Substitutions in a nanobody designed against the inorganic pyrophosphatase Ppa

The target was the inorganic pyrophosphatase Ppa from Sediminispirochaeta, possibly one domain of the full protein. The site combined strand, helix and loop residues, with a hydrophobic surface bordered by charged side chains. All structures were computed, and whether a substitution strengthened, weakened or maintained binding was likewise predicted rather than measured.

Target sequence: MSIRKYLEAQPIFQMASYDFREERTRDSVIFSGSPRRHPYDQEKMLLIVDPSGEATHFLEFLIADVAFFEALPNIVTGDGKAIPMARIWIPKGRLGIEYTPFEVADPPKHFSSIDRLNEIVNGYDR

Starting nanobody sequence: QVQLVESGGGLVQAGGSLRLSCAASGFTISNAQVWWYRQAPGKEREWVAAISPGRGYTWYADSVKGRFTISRDNAKNTVYLQMNSLKPEDTAVYYCNVQNLLLDEGIGNYWGQGTQVTVSA

Computed backbone of the complex, before any changes:
């Protein structure tokens, strides 16, 4: 990668488009994350918020509602995987859907106050 | 592989029309943000028109509003710049810039080779 290609990708070389972006996006809300294809609907996209974090959620938008976007630096994981990142502008009043997936699991076993009360009620007559 | 092929430039008299094309392969143009820029000799590159992903919001520089129209033909995977009522000050090399939001490798940013538009008085 040459220094020239790096500089040409920087915002300073896109100054005219940056001014244009501000004029047209002033009534938009900015979201940042890793863009993904929607698994079932080609008119939609997903945006994974904080893809390297422990608590990850994602947003769903119509592609048609993306007024502008720009690339952000990739996040590189500990195993060297590069995660693409973007900033997108969505006009106010459009619909987004937020998903927070979780794994269904047993309740924590150290919820001992409930277990202790059960032991008192069920196991003791003293 | 992403490829862009620009065409449609040429010499035209003032008041005439030209249609520039930016044909893409290797991705679906509907997922792309496409910009037309132009650069006259001795001047900095300036933005002319833009179309957003999807069904496409469109925007134009003040100098071309009402005269130029950007459009997308998804069946041909091509973005067009229709230039009407051309003026000598529209003389420039015109470039398309394509940014793709949903590539497998992340976001792409590609430039065409440029096509010359010359408007004679």

Numbering is sequential along each chain, not an antibody scheme. Initially, the nanobody's Trp35, Trp47, Ala50 and Trp59 gathered around target Phe20, while its Gln33, Pro53 and CDR3 met target Phe69. Each mutant was compared with the parent sequence, meaning the best nanobody up to that point, and was carried forward only where stated.

G54N/G106W was a far poorer predicted binder. The glycines, in CDR2 and CDR3, had only grazed the target, near its Ile63/Ala64 and Pro84 respectively. No reliable pose emerged, so crowding or lost backbone flexibility remained conjecture.

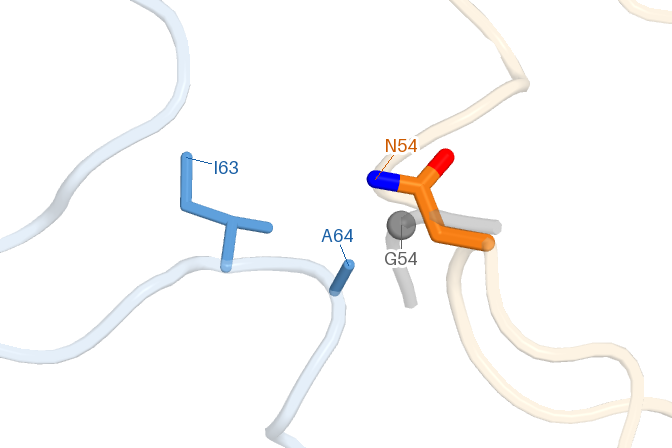
G54N beside target Ile63 and Ala64, with the old side chain gray, the new one orange and target residues blue. Each close-up shows one of several predicted models, with close polar atoms joined by dashes; a bond that most other predictions lack is treated as absent in the text.

S30K/Q33R/E105D ranked far worse, and its placement was uncertain. Of the replaced residues, only CDR1 Gln33 had been well engaged, lying against target Phe68 and Phe69 and hydrogen-bonding to the latter's backbone. A long, charged arginine may have suited this spot poorly.

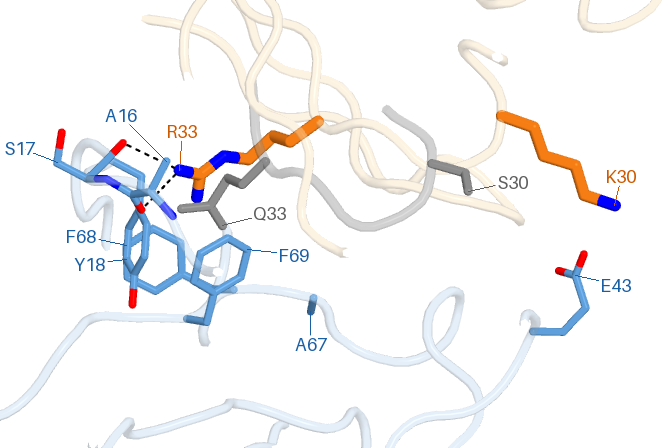
Q33R and S30K with target residues including Glu43, Phe68 and Phe69.

Q33R/V34A/N100D was predicted to diminish binding greatly, again without a dependable pose. The nanobody's Val34 had made no steady contact and its Asn100 had only brushed target Phe69, leaving the recurring Q33R the likeliest cause.

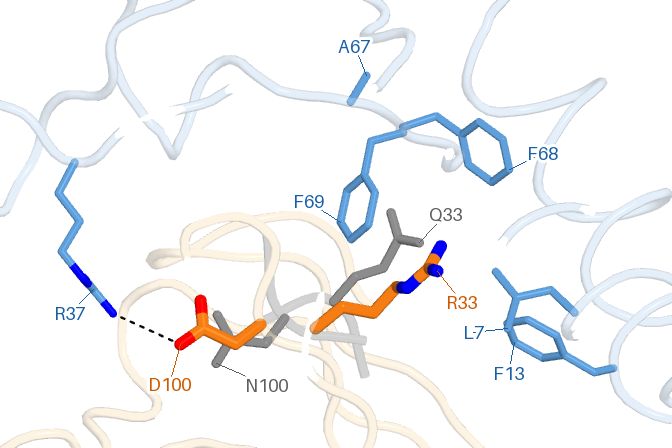
Q33R and N100D with target residues including Arg37, Phe68 and Phe69.

G56D/L103G/E105D came out ahead in the prediction and became the parent sequence. Positions 56 and 105 had no steady target contact before or after, and position 103 stayed marginal to target Arg37. The nanobody's Ile107 exchanged target Phe69 for Pro35, but the contacts did not clearly explain the gain.

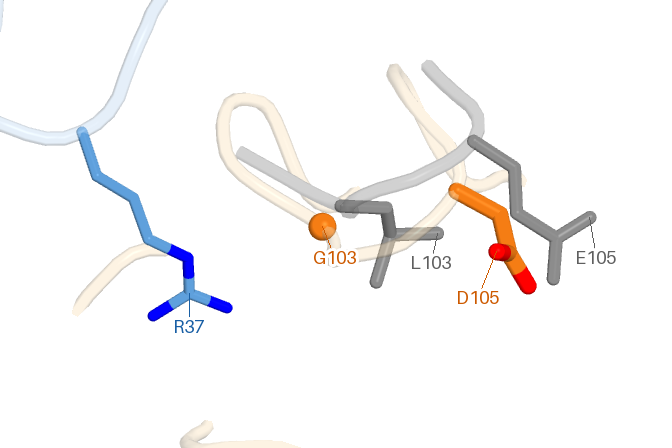
L103G and E105D near target Arg37.

S30K/N100D was predicted to boost binding and was carried forward. In CDR1, Lys30 reached target Glu43 to form a salt bridge that the short, neutral serine could not. Asp100 remained peripheral, while the nanobody's Arg55 gained a hydrogen bond to the backbone of target Ala64. Both substitutions had earlier failed alongside Q33R, which strengthened the suspicion against arginine at 33.

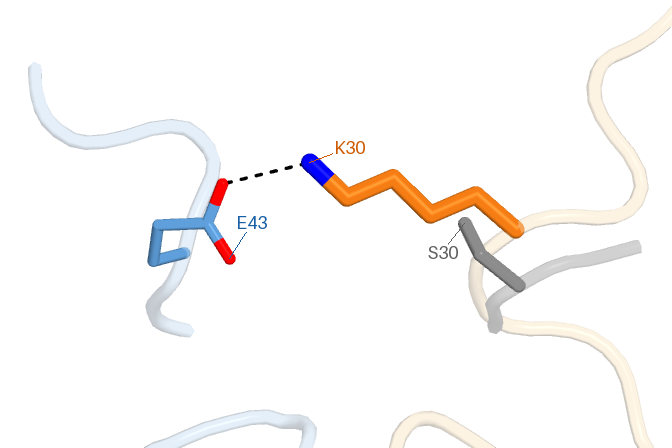
S30K with target Glu43.

P53W/R55W/Y57F, all in CDR2, ranked much worse. Trp53 added a contact with target Ile63, but Trp55 gave up arginine's salt bridge to target Asp65. Phe57, lacking the hydroxyl, lost the hydrogen bond to target Arg94 and moved from target Ala67 to Arg24. The added bulk may have disturbed the loop's fit.

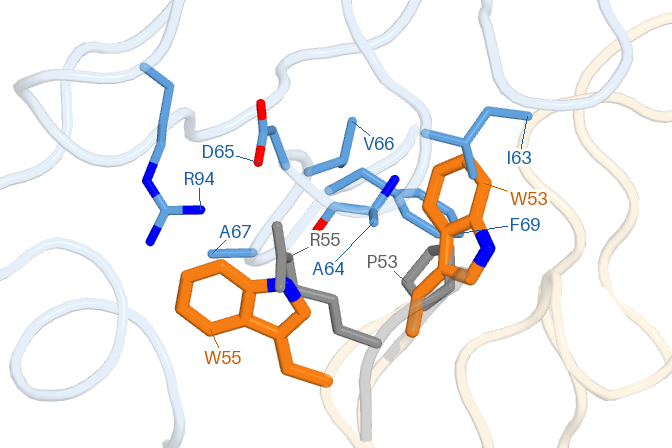
P53W and R55W with target residues including Ile63, Asp65, Phe69 and Arg94.

P53V/L101A/L102I was predicted to be severely damaging, and the pose shifted. In CDR3, Leu101 had touched target Pro35, Met45, Phe69 and Ile88, whereas alanine reached only Phe69. Ile102 lost leucine's contacts with target Pro35 and Arg36 and the backbone hydrogen bond to Arg37. Val53 kept proline's partners, so erosion of the CDR3 hydrophobic patch seemed the likelier explanation.

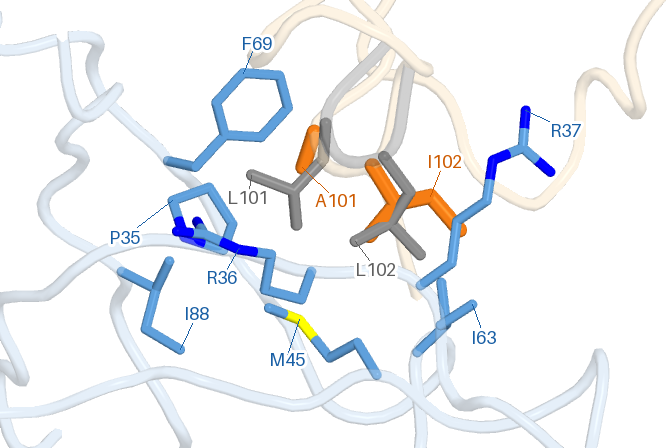
L102I and L101A with target residues including Pro35, Arg37, Met45 and Phe69.

A50M/Y57Q/L101P came out behind in the prediction. Pro101 retained only target Phe69, and Gln57 lost the tyrosine's hold on target Ala67 and Arg94. Met50, in CDR2, met target Phe68 instead of Phe20. Any of these changes could have contributed.

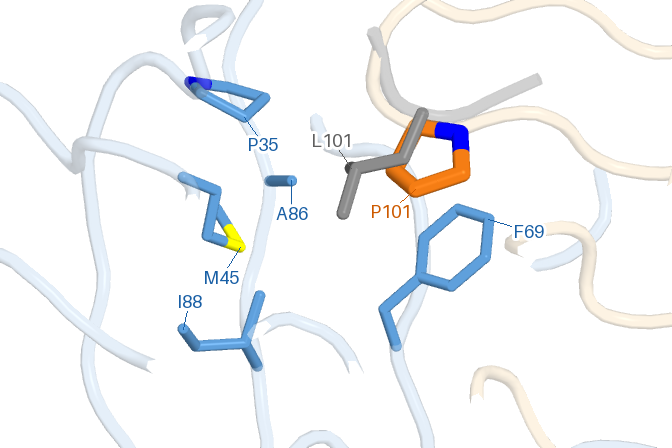
L101P with target Pro35, Met45, Phe69, Ala86 and Ile88.

Q99M/L101W was a much poorer predicted binder. Met99 touched target Phe69 as glutamine had, and Trp101 kept most of leucine's partners, trading target Ile88 for Val66. However, the nanobody's Pro53 lost target Phe69 and its Ile107 lost target Ala86, suggesting that the large ring displaced its neighbors.

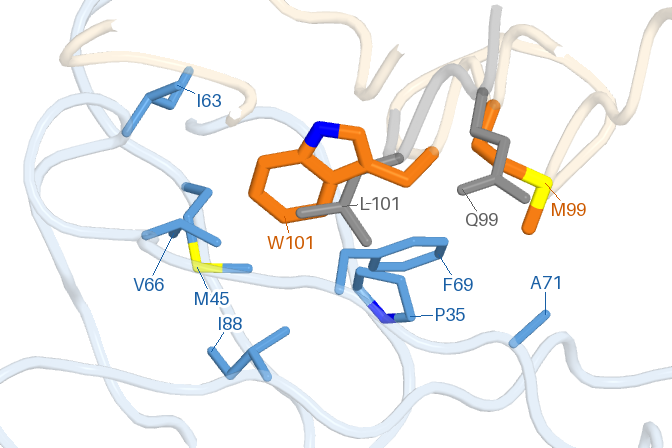
L101W and Q99M with target residues including Pro35, Met45, Val66 and Phe69.

N31S/R55M/I107N was predicted to be tolerated, ranking about level with the parent sequence, which was retained. Ser31 loosened the contact with target Ile63, and Asn107 gave up target Pro35, Ala71 and Ala86. Met55 lost the salt bridge but also the charge repulsion with target Arg94, and lay across target Asp65, Ala67, Pro91 and Arg94. Gains and losses may have cancelled in the shifted pose.

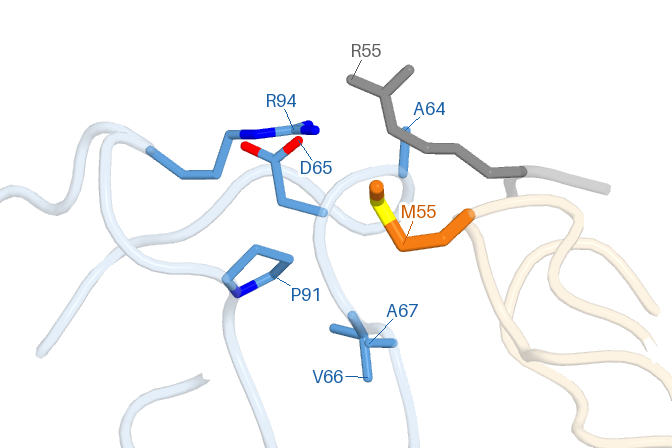
R55M with target residues including Asp65, Ala67, Pro91 and Arg94.

G54W/G103W/D104Q ranked worse. Trp54 settled against target Ile63 and Ala64, but Trp103 found no steady partner. Neutral Gln104 lost the CDR3 salt bridge to target Arg37, and the nanobody's Lys30 lost its own to target Glu43. The new hydrophobic contact apparently did not compensate.

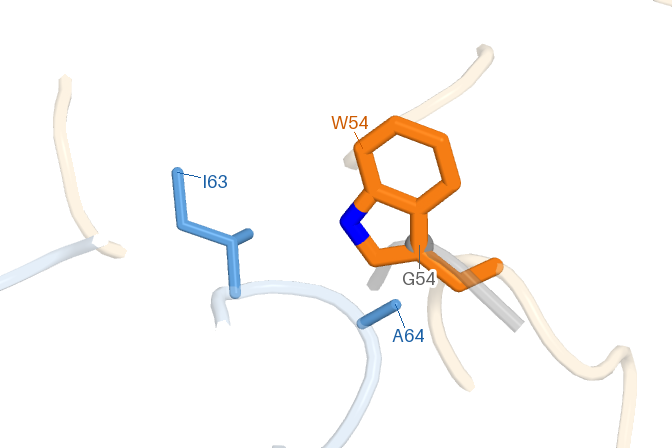
G54W with target Ile63 and Ala64.

P53Q/W59N/Q99K was predicted to diminish binding. Gln53 and Lys99 kept their predecessors' partners, although lysine put a charge beside target Phe69. In CDR2, Asn59 still touched target Phe20 and hydrogen-bonded to Glu23, but lost tryptophan's contact with Arg24. A small amide was probably a poor replacement for that broad ring.

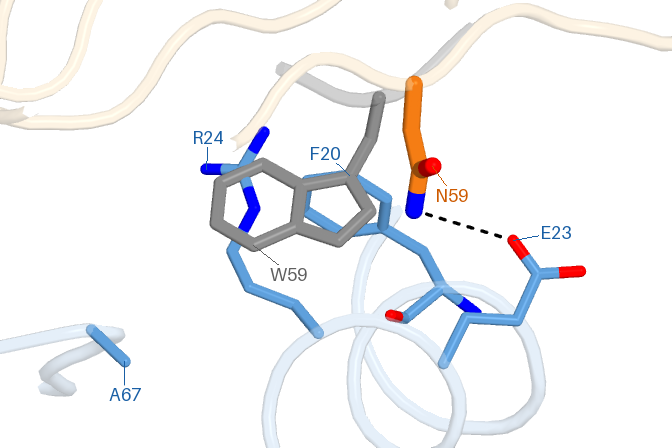
W59N with target Phe20, Glu23, Arg24 and Ala67.

V34A/R55G/Y57W was a better predicted binder and became the parent sequence. Trp57 gave up tyrosine's hydrogen bond but spread across target Asp65, Ala67, Pro91 and Arg94, the patch Met55 had covered earlier. Gly55 and Ala34 made no steady contact. Removing the arginine plausibly made room for the ring and relieved repulsion with target Arg94, outweighing the lost salt bridges from nanobody positions 55 and 30.

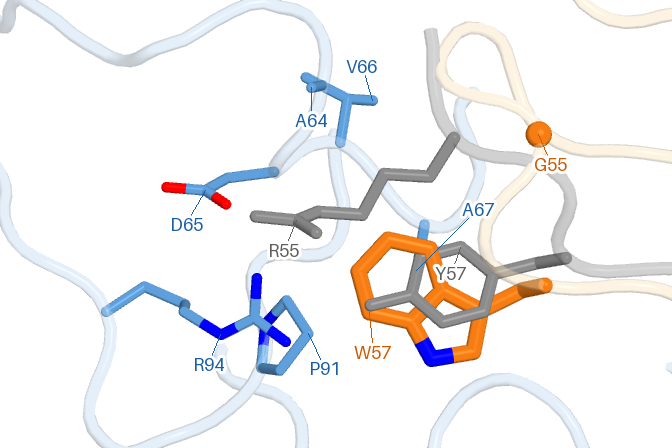
Y57W and R55G with target residues including Asp65, Ala67, Pro91 and Arg94.

Q33R/W57Y/I107V came out behind the new parent sequence in the prediction. Arg33 stayed against target Phe68 and Phe69 but lacked the backbone hydrogen bond. Tyr57 regained its hydrogen bond to target Arg94 while covering less of the patch, and Val107 exchanged target Pro35 and Ala86 for Phe69.

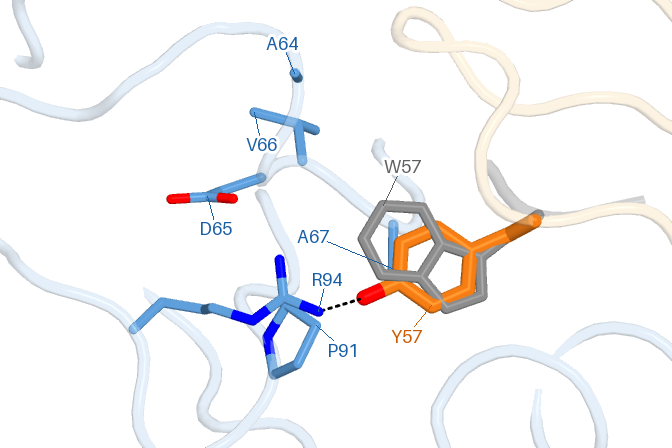
W57Y with target residues including Asp65, Ala67, Pro91 and Arg94.

Q33H/G54S/D56G was predicted to be strongly damaging. His33 hydrogen-bonded to the backbone of target Val66 instead of Phe69 and lost Phe68. Positions 54 and 56 contributed little contact before or after, yet the nanobody's Ser52 and Pro53 lost their target partners, suggesting that CDR2 had been unseated.

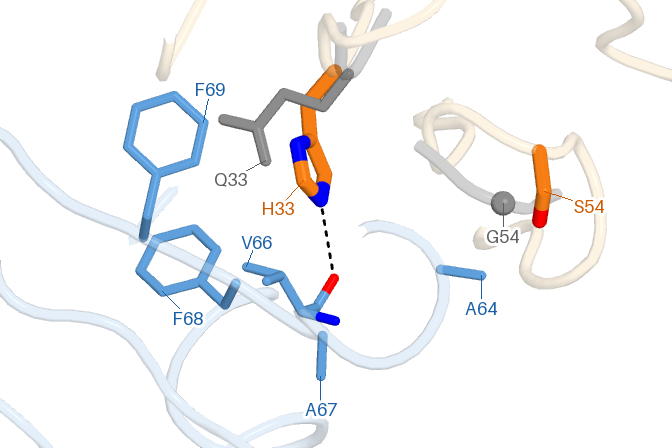
Q33H and G54S with target Ala64, Val66, Ala67, Phe68 and Phe69.

A50L/D100G/L101I ranked worse. Leu50 added target Phe68 to Phe20, Gly100 remained peripheral, and Ile101 retained target Pro35, Met45 and Phe69. The contacts did not account for the decline.

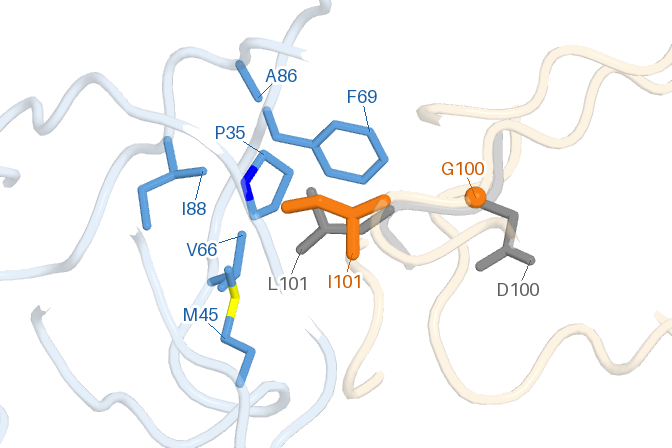
L101I and D100G with target residues including Pro35, Met45 and Phe69.

S52T/L101E/I107V was a far poorer predicted binder and could not be placed reliably. Ser52, in CDR2, had rested against target Ala67, and the substitutions at 52 and 107 were conservative. Glu101 was more suspect, since it would put a charge among target Pro35, Met45 and Phe69.

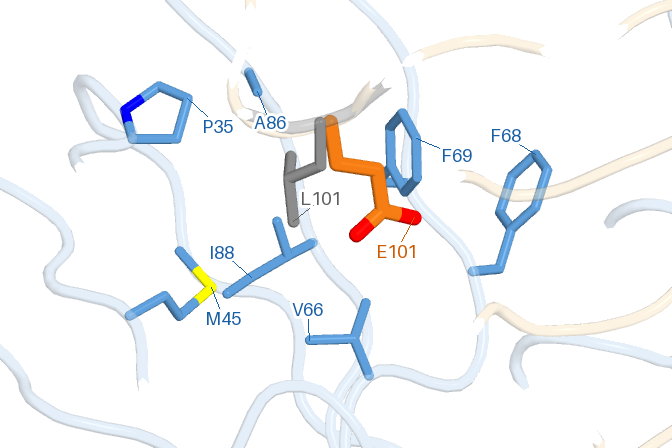
L101E laid onto the parent sequence's pose, with target residues including Pro35, Met45 and Phe69.

G55R/L102I/I107S ranked far worse. Arg55 found no steady partner, and Ser107 lost isoleucine's hydrophobic contacts. Ile102 only skimmed target Pro35, Arg36, Arg37, Met45 and Ile63, and again lost the backbone hydrogen bond. Because a polar residue at 107 had been tolerated once, branching close to the backbone at 102 seemed the more probable cause.

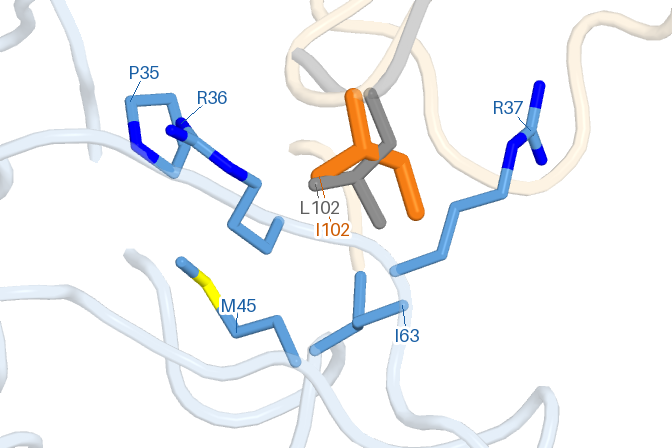
L102I with target Pro35, Arg36, Arg37, Met45 and Ile63.

The best design carried S30K/V34A/R55G/G56D/Y57W/N100D/L103G/E105D. It ranked far better than the starting nanobody, with a confidently predicted interface in which its Lys30 hydrogen-bonded to target Gln42.

Final nanobody sequence: QVQLVESGGGLVQAGGSLRLSCAASGFTIKNAQAWWYRQAPGKEREWVAAISPGGDWTWYADSVKGRFTISRDNAKNTVYLQMNSLKPEDTAVYYCNVQDLLGDDGIGNYWGQGTQVTVSA

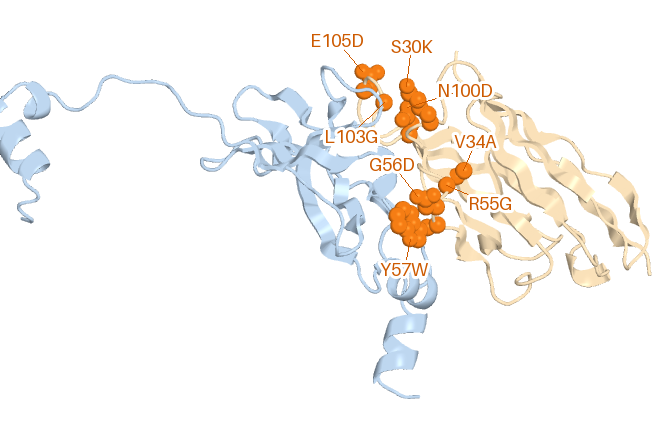
The final complex, with the target pale blue, the nanobody pale orange and side chains differing from the start as orange spheres.

No substitution was tested alone, so these preferences were inferred. The predictions favored leucine at nanobody positions 101 and 102, fitting the hydrophobic surface around target Pro35, Met45, Ile63 and Phe69, and glutamine at 33 to bond with the target's Phe69 backbone. They favored tryptophan at 57, with glycine at 55, over target Ala67, Pro91 and Arg94, and retained the nanobody's Trp35, Trp47 and Trp59 around target Phe20. At the rim, they favored aspartate at 104 opposite target Arg37 and, less certainly, lysine at 30 near target Gln42 and Glu43. Isoleucine at 107 added hydrophobic contact but appeared less essential. The changes to avoid, on these predictions, were shrinking, enlarging or charging Leu101, putting isoleucine at either 101 or 102, and replacing the nanobody's Gln33, Ala50, Pro53 or Gly54, since every such mutant ranked below its parent sequence.